The target is a prophage protein from Gammaproteobacteria, and the sequence shown may be only one domain of it. The binder is a minibinder of 63 residues. Every rise, fall or null effect described here is a computed estimate, as are the structures themselves; nothing has been measured.

Target sequence: MISTLKFNELEKRVVALELALTSMQRKGSVPEGMALLTTLATEMGLSTCKAEELARNCGVMIVRHGNGHAVHEAKFREAALIIIKGAKRKYGSKYWYHPLIGKFTMSVRPQL

Starting binder sequence: SVNRAEYLVFVGDPDGAIRALERLARRVGRERVIREARRVIRDDGREEPELKRVFEEGIRRLQ

Structure prediction before any mutation:
């Protein structure tokens, strides 16, 4: 015999799991090989504005996806590594400069 | 955008930066370049006085 309190807790957990699964499915609707621009920007510590400039100026296609934008993930990551490799750091500052995206900061180092 | 000119100031090529602003103005129009340059001066000019000086000169030449 399950108490009313225990039954209600299970029901809440099921609803939460259904919402999480729906959210995962919505993410899974991004086409194969693409990623949300905001996800990649956050991962690299770039503002969304700078990530958009990076994609546009490096020839990485940007498409609308829901209320935001998606890009080819591998092409964006390759472009980002090229930008970071060609960027110059201002001495004594957190700022970096590159001709394609200007002045920017990076809060997360790229892997590999 | 004025990103290349900003970079050229940073690497010590102020004349190159002004030329980059002038080239951009021929492609997209002087008014747009002046607006974007003023935004950079507003946002970064206090911390980067050389950038402010060079961009103010570029604006003056475009007017």

The site on the target combines three kinds of surface. Helices contribute Lys50, Glu53 and Asn57. Strands contribute Tyr97, His98, Ile101, Gly102 and Lys103. Loops add Lys88, Arg89, Lys90, Tyr95, Pro99 and Leu100. It is therefore rich in positive charge, with an aromatic ring at Tyr97 and a lone acid at Glu53. In the starting model, the binder lays its first helix across this surface through Asn3, Arg4, Tyr7 and Phe10, while Asp44 and Glu48, further along the chain, reach target Lys103. The starting design is the first parent sequence, and each step below is compared with the parent sequence of that moment.

The first step tries N3G + E48Y. Binder Asn3, near the start of helix 1, hydrogen-bonds to target Glu53 and, through its side chain, to the backbone of Leu100, and it also rests against Leu100, Ile101 and Gly102. Binder Glu48, in a loop, hydrogen-bonds to target Tyr97 and forms a salt bridge with Lys103. The double mutant scores below the parent sequence, which stays in place. The model gives no dependable placement for either new residue. A likely reason is the loss of polar and charged groups, though the two mutations cannot be separated.

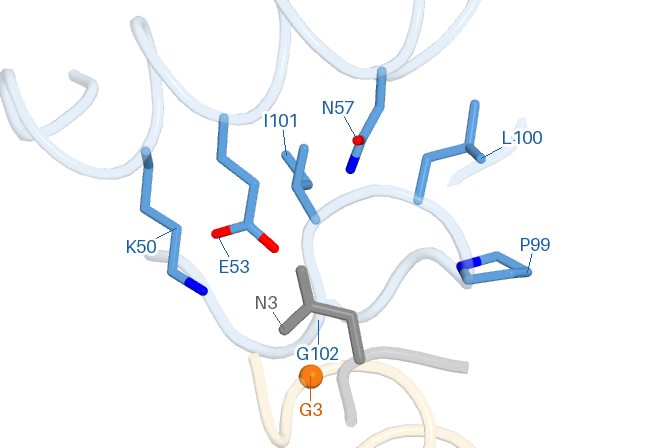
N3G in the binder, with the old side chain in gray, any new one in orange, and target residues including Glu53, Leu100 and Gly102 in blue. The close-ups each come from a single predicted structure, whose polar contacts are dashed; the text counts only contacts that most of the models share.

The next step is Y7F + F10L, both in helix 1 of the binder. Tyr7 lies against target Tyr97, His98 and Pro99; Phe10 covers Lys88, Lys90 and Tyr97. The first mutation removes only a hydroxyl, while the second swaps an aromatic ring for a branched aliphatic chain. The pair scores below the parent sequence and is set aside. Its contacts cannot be read with confidence. Losing the ring at position 10 may contribute, but this pair alone cannot show that.

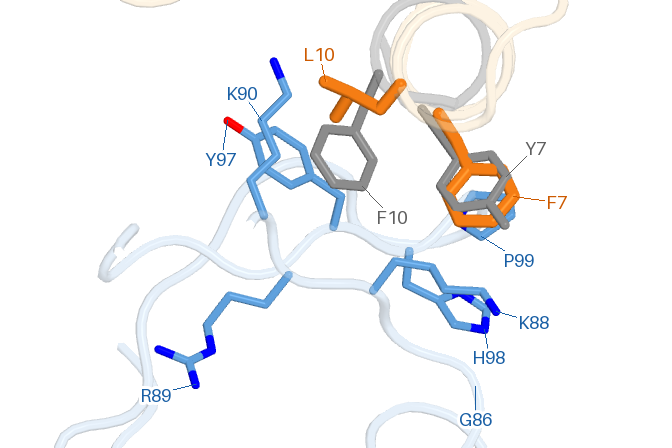
Y7F and F10L in the binder, facing target residues Lys88, Lys90, Tyr97, His98 and Pro99.

Now the same two positions both receive the largest aromatic side chain, in Y7W + F10W. The parent contacts are unchanged: Tyr7 on target Tyr97, His98 and Pro99, and Phe10 on Lys88, Lys90 and Tyr97. This variant, too, scores below the parent sequence, which is kept. Again the model offers no trustworthy view of the new side chains. Two bulkier groups may be hard to fit where smaller rings sat, but which one matters more is unresolved.

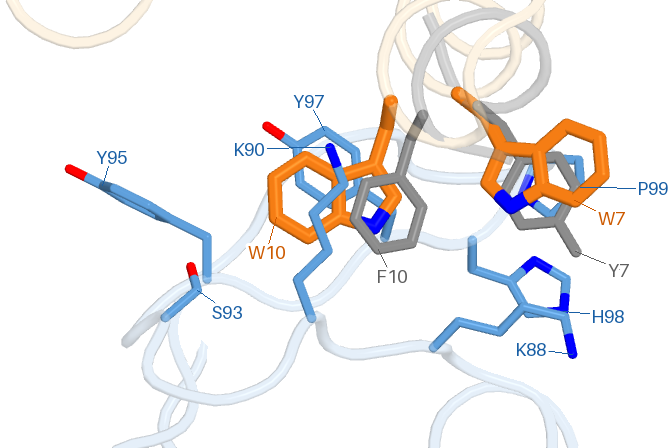
Y7W and F10W in the binder, with target residues Lys88, Lys90, Tyr97, His98 and Pro99 nearby.

A single mutation follows, E6H. Binder Glu6, also in helix 1, only grazes target Tyr97, Gly102 and Lys103. With histidine in its place, the design scores far above the parent sequence and becomes the new parent. His6 now packs against target Tyr97 and Lys103. Elsewhere, binder Phe10 gains contact with Arg89, and Glu48 gains packing on Tyr97. The likely benefit is an aromatic ring that offers Tyr97 a better partner than a carboxylate does.

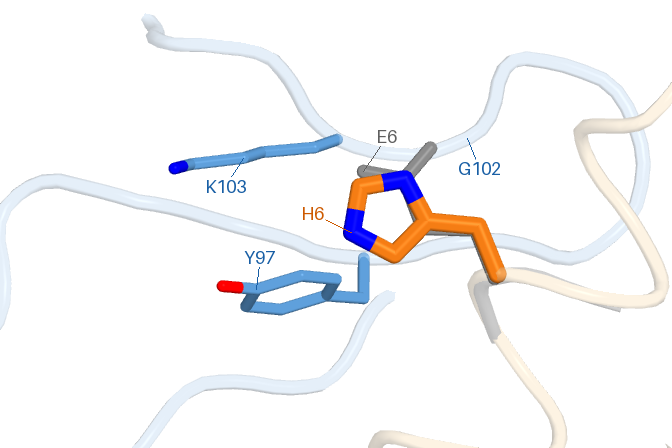
E6H in the binder, beside target residues Tyr97, Gly102 and Lys103.

With His6 carried forward, the next step combines Y7L + D44M. Binder Tyr7 still covers target Tyr97, His98 and Pro99, and Asp44, in helix 3, packs on Lys103 and forms a salt bridge with it. The variant scores far below the parent sequence and is dropped. No new contacts can be assigned reliably. One mutation removes an aromatic ring and the other a negative charge facing a lysine; either loss could hurt, and the pair does not say which dominates.

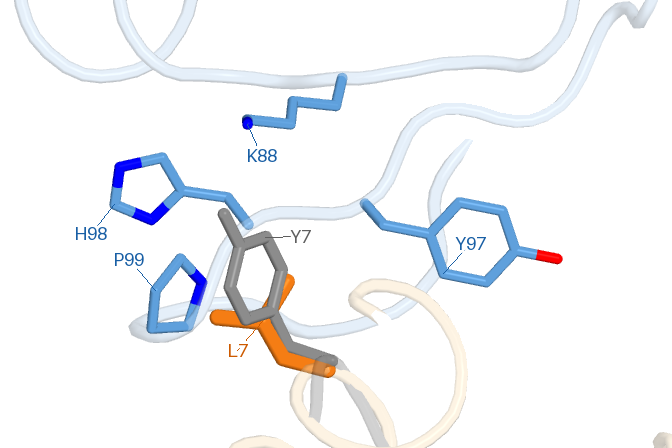
Y7L in the binder, laid onto the pose of the earlier design, near target residues Lys88, Tyr97, His98 and Pro99.

F10W now appears by itself. In the current parent, binder Phe10 spans target Lys88, Arg89, Lys90 and Tyr97. Tryptophan keeps the aromatic character but adds bulk. The result scores far below the parent sequence, so phenylalanine stays. The new ring has no dependable position in the model. Because this mutation stands alone, the drop belongs to it, and excess size is a reasonable inference.

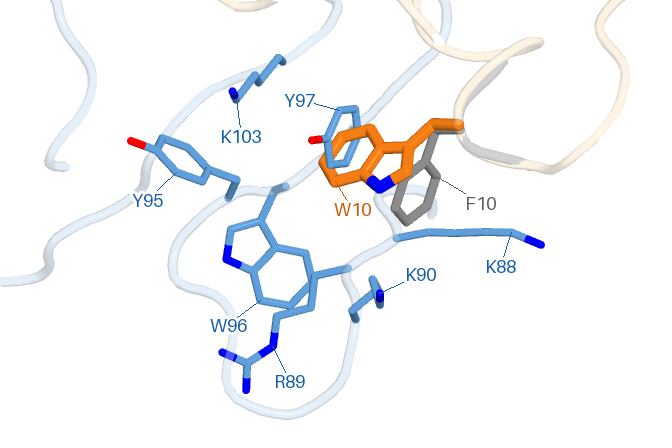
F10W in the binder, laid onto the pose of the earlier design, near target residues Lys88, Arg89, Lys90 and Tyr97.

Position 3 is tested alone with N3L. Binder Asn3 keeps its hydrogen bonds to target Glu53 and to the backbone of Leu100, and packs on Ile101 and Gly102. Leucine is similar in size but has no polar group. This mutant scores far below the parent sequence and is not kept. Its contacts are not resolved with confidence, but a leucine side chain cannot make hydrogen bonds, which probably accounts for much of the loss.

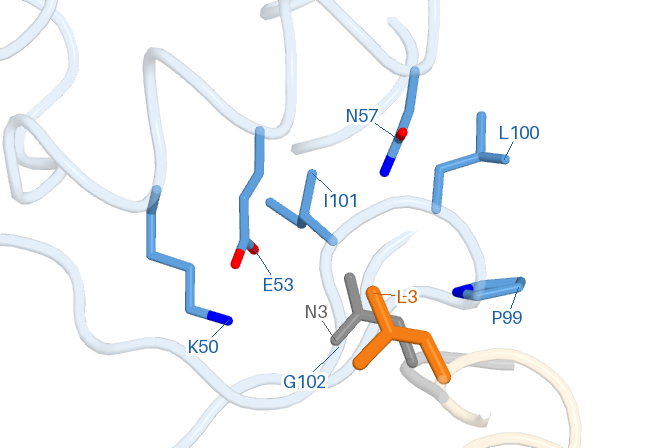
N3L in the binder, with target residues Glu53, Leu100, Ile101 and Gly102 around it.

The next step is R4E + L51M. Binder Arg4, in helix 1, meets the target through a backbone-to-backbone hydrogen bond with Pro99. Leu51, in helix 4, has no lasting contact with the target. Together the mutations score far above the parent sequence, and both are carried forward. Yet the listed contacts do not change: Glu4 keeps the same backbone bond, and Met51 still touches nothing steadily. The contacts therefore leave the gain unexplained. Replacing a positive charge with a negative one near a lysine-rich surface may help, but L51M cannot be ruled out as a contributor.

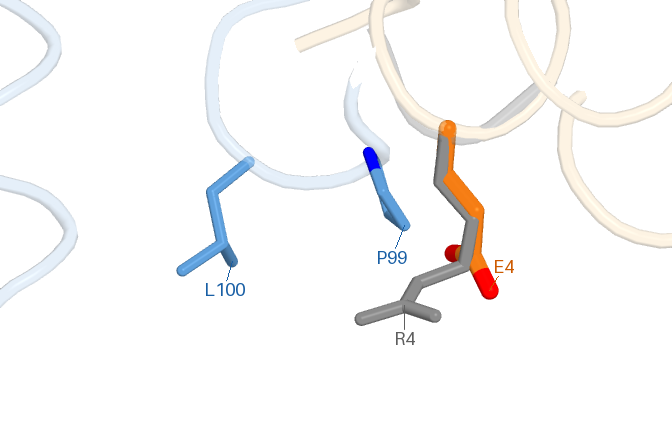
R4E in the binder, next to target residues Pro99 and Leu100.

From this new parent, V11Y enlarges a small side chain at the far end of the helix 1 contact surface. Binder Val11 packs on target Lys88. The mutant scores far below the parent sequence and is discarded. Tyr11 still packs on the same lysine, so the contact list does not explain the fall. The added bulk may carry a cost that the list does not capture.

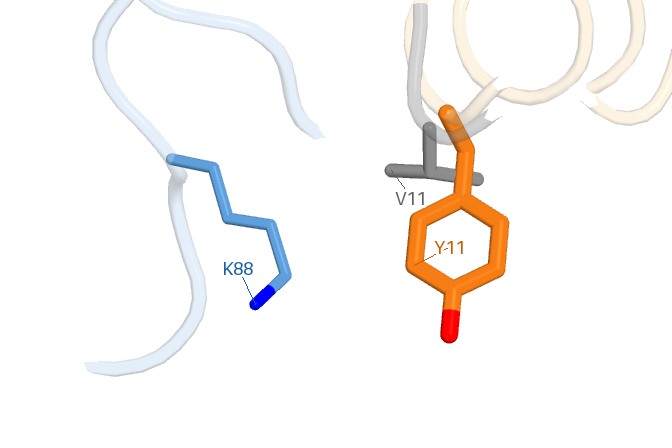
V11Y in the binder, against target residue Lys88.

F10L returns, this time alone. Binder Phe10 packs on target Lys88, Arg89, Lys90 and Tyr97, and leucine would keep the greasy character while giving up the ring. The variant scores far below the parent sequence, which remains unchanged. Leu10 has no reliable placement. Here the loss can be assigned to position 10, and the missing aromatic surface is the plainest explanation.

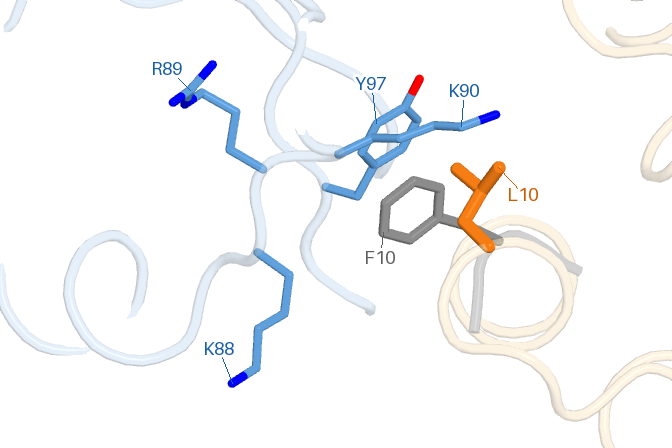
F10L in the binder, with target residues Lys88, Arg89, Lys90 and Tyr97.

D44W puts a large aromatic group where binder Asp44, in helix 3, packs on target Lys103 and pairs with its charge. The outcome scores far below the parent sequence, and aspartate is retained. Trp44 does find contacts, resting on Tyr95 as well as Lys103. What disappears is the salt bridge, so the extra packing apparently does not make up for the lost negative charge.

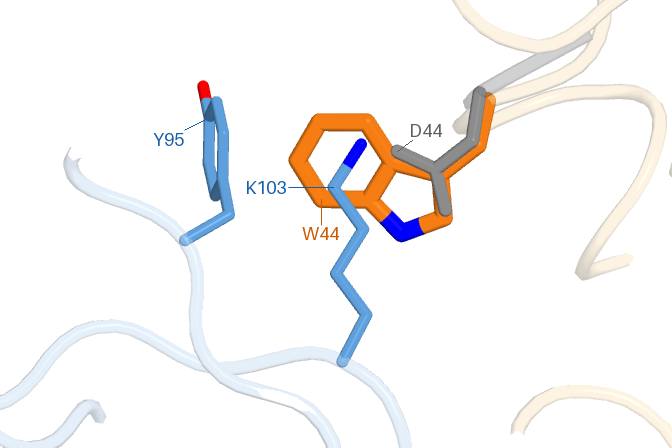
D44W in the binder, near target residues Tyr95 and Lys103.

Next comes F10P + K52A. Binder Phe10 has its usual four partners, target Lys88, Arg89, Lys90 and Tyr97, while Lys52, in helix 4, has no steady contact. The pair scores far below the parent sequence and goes no further. Pro10 keeps only Lys90 and Tyr97, and Ala52 still touches nothing consistently. Proline is a poor fit within a helix and has no aromatic ring, so it is the likelier culprit, although K52A was not tested separately.

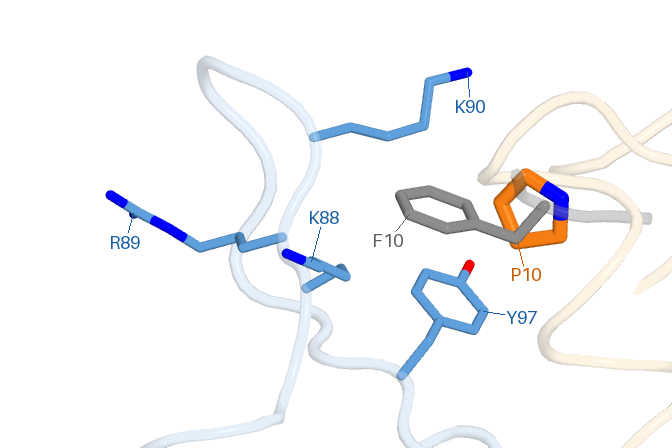
F10P in the binder, facing target residues Lys88, Arg89, Lys90 and Tyr97.

The pair Y7F + F10H makes two quieter changes in helix 1. In this parent, binder Tyr7 packs on target Lys88, Tyr97, His98 and Pro99, and Phe10 on Lys88, Arg89, Lys90 and Tyr97. The double mutant scores far below the parent sequence and is rejected. Phe7 retains all of its predecessor's contacts, whereas His10 keeps only Lys90 and Tyr97. A smaller, more polar ring at position 10 may be the problem, though loss of the Tyr7 hydroxyl could also matter.

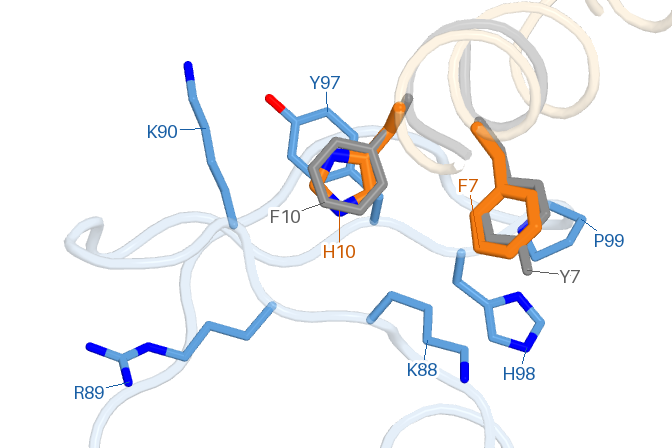
Y7F and F10H in the binder, with target residues Lys88, Arg89, Lys90, Tyr97, His98 and Pro99.

In E4V + F10I, binder Glu4 starts with its backbone hydrogen bond to target Pro99, and Phe10 with its broad packing on Lys88, Arg89, Lys90 and Tyr97. The variant scores far below the parent sequence, so neither mutation is kept. Val4 packs on Pro99 but lacks the backbone bond, and Ile10 reaches only Tyr97. Binder Asn3 also loses its hydrogen bond to the backbone of Leu100 and its packing on Ile101. Isoleucine's lack of a ring plausibly shrinks the contact, but the shares of the two mutations remain unknown.

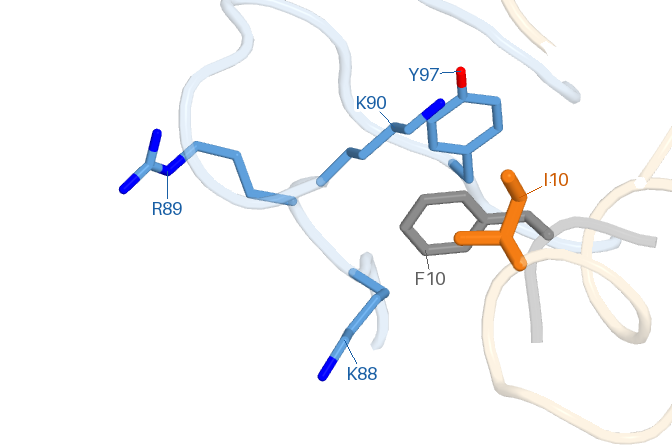
F10I in the binder, beside target residues Lys88, Arg89, Lys90 and Tyr97.

E47Q + E48L removes two neighboring negative charges. Binder Glu47, in helix 3, forms a salt bridge with target Lys103; Glu48, in the loop just after it, does the same while also hydrogen-bonding to Tyr97 and packing on both residues. The result scores far below the parent sequence, and both glutamates stay. Neither replacement is placed with confidence. Neither can form a salt bridge with lysine, which is a probable cause of the joint loss.

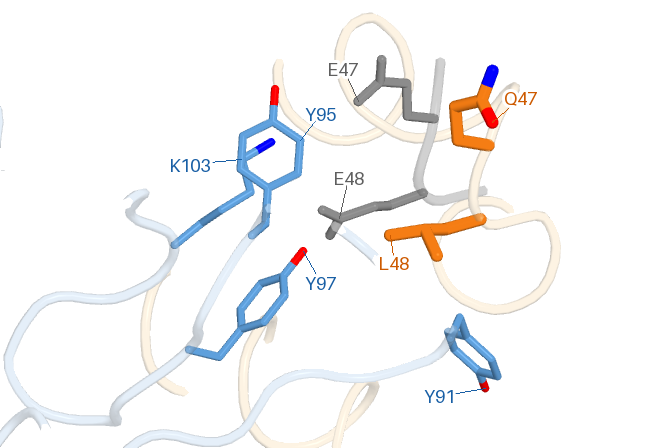
E47Q and E48L in the binder, near target residues Tyr91, Tyr95, Tyr97 and Lys103.

H6E + D44N restores the original glutamate at position 6 and neutralizes position 44. Binder His6 packs on target Tyr97 and Lys103, while Asp44 packs on Lys103 and forms a salt bridge with it. The combination scores far below the parent sequence and is not adopted. Glu6 hydrogen-bonds to the backbone of Lys103 and packs on that residue, but no longer on Tyr97. Asn44 keeps packing and a hydrogen bond to Lys103 without the charge pairing. Binder Glu47 loses its salt bridge, and Glu48 its packing on Tyr97. Losing both the ring and the charge fits the fall, without dividing the blame.

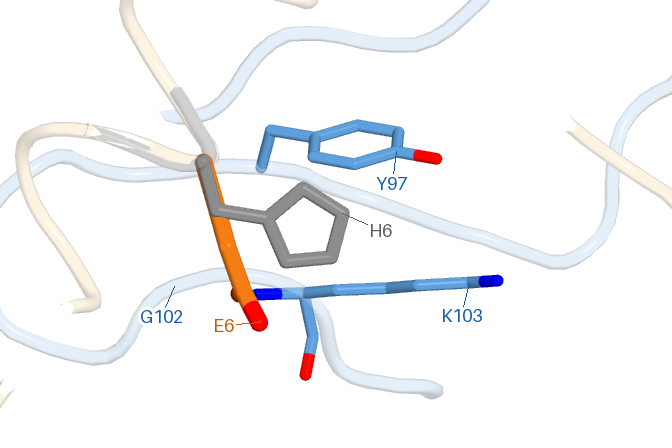
H6E in the binder, with target residues Tyr97, Gly102 and Lys103.

The overall best is the parent sequence that carries E6H + R4E + L51M, and it scores far above the starting design.

Final binder sequence: SVNEAHYLVFVGDPDGAIRALERLARRVGRERVIREARRVIRDDGREEPEMKRVFEEGIRRLQ

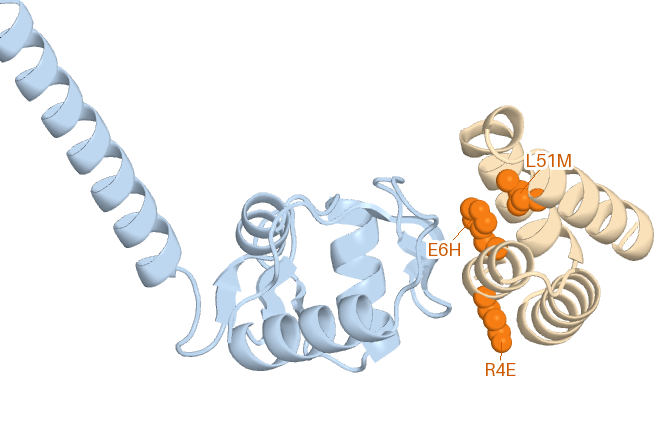
The whole final complex, with the target in pale blue, the binder in pale orange, and the side chains that differ from the start as orange spheres.

Taken together, the predictions favor a binder whose first helix presents a polar residue at position 3, aromatic rings at 6, 7 and 10, and a small side chain at 11. The evidence is firmest at position 10, where phenylalanine meets target Tyr97 and the neighboring basic residues: tryptophan and leucine each fail to match it alone, and proline, histidine and isoleucine fare no better in pairs. Asparagine at 3 suits target Glu53 and the backbone of Leu100, and leucine is a poor substitute. Histidine at 6 suits Tyr97, while valine at 11 is favored over tyrosine for reasons the contacts do not show. Tyrosine at 7 looks worth keeping, but it was only ever changed alongside another residue.

Around target Lys103, the predictions favor negative charge. Aspartate at 44 has the clearest support, since tryptophan there does worse by itself; glutamates at 47 and 48 were altered only in company. Glutamate at 4 is also favored, with the caution that it arrived together with L51M. What to avoid, then, is trading these acids for neutral or greasy side chains, overfilling positions 10 and 11, or giving up the ring at 10.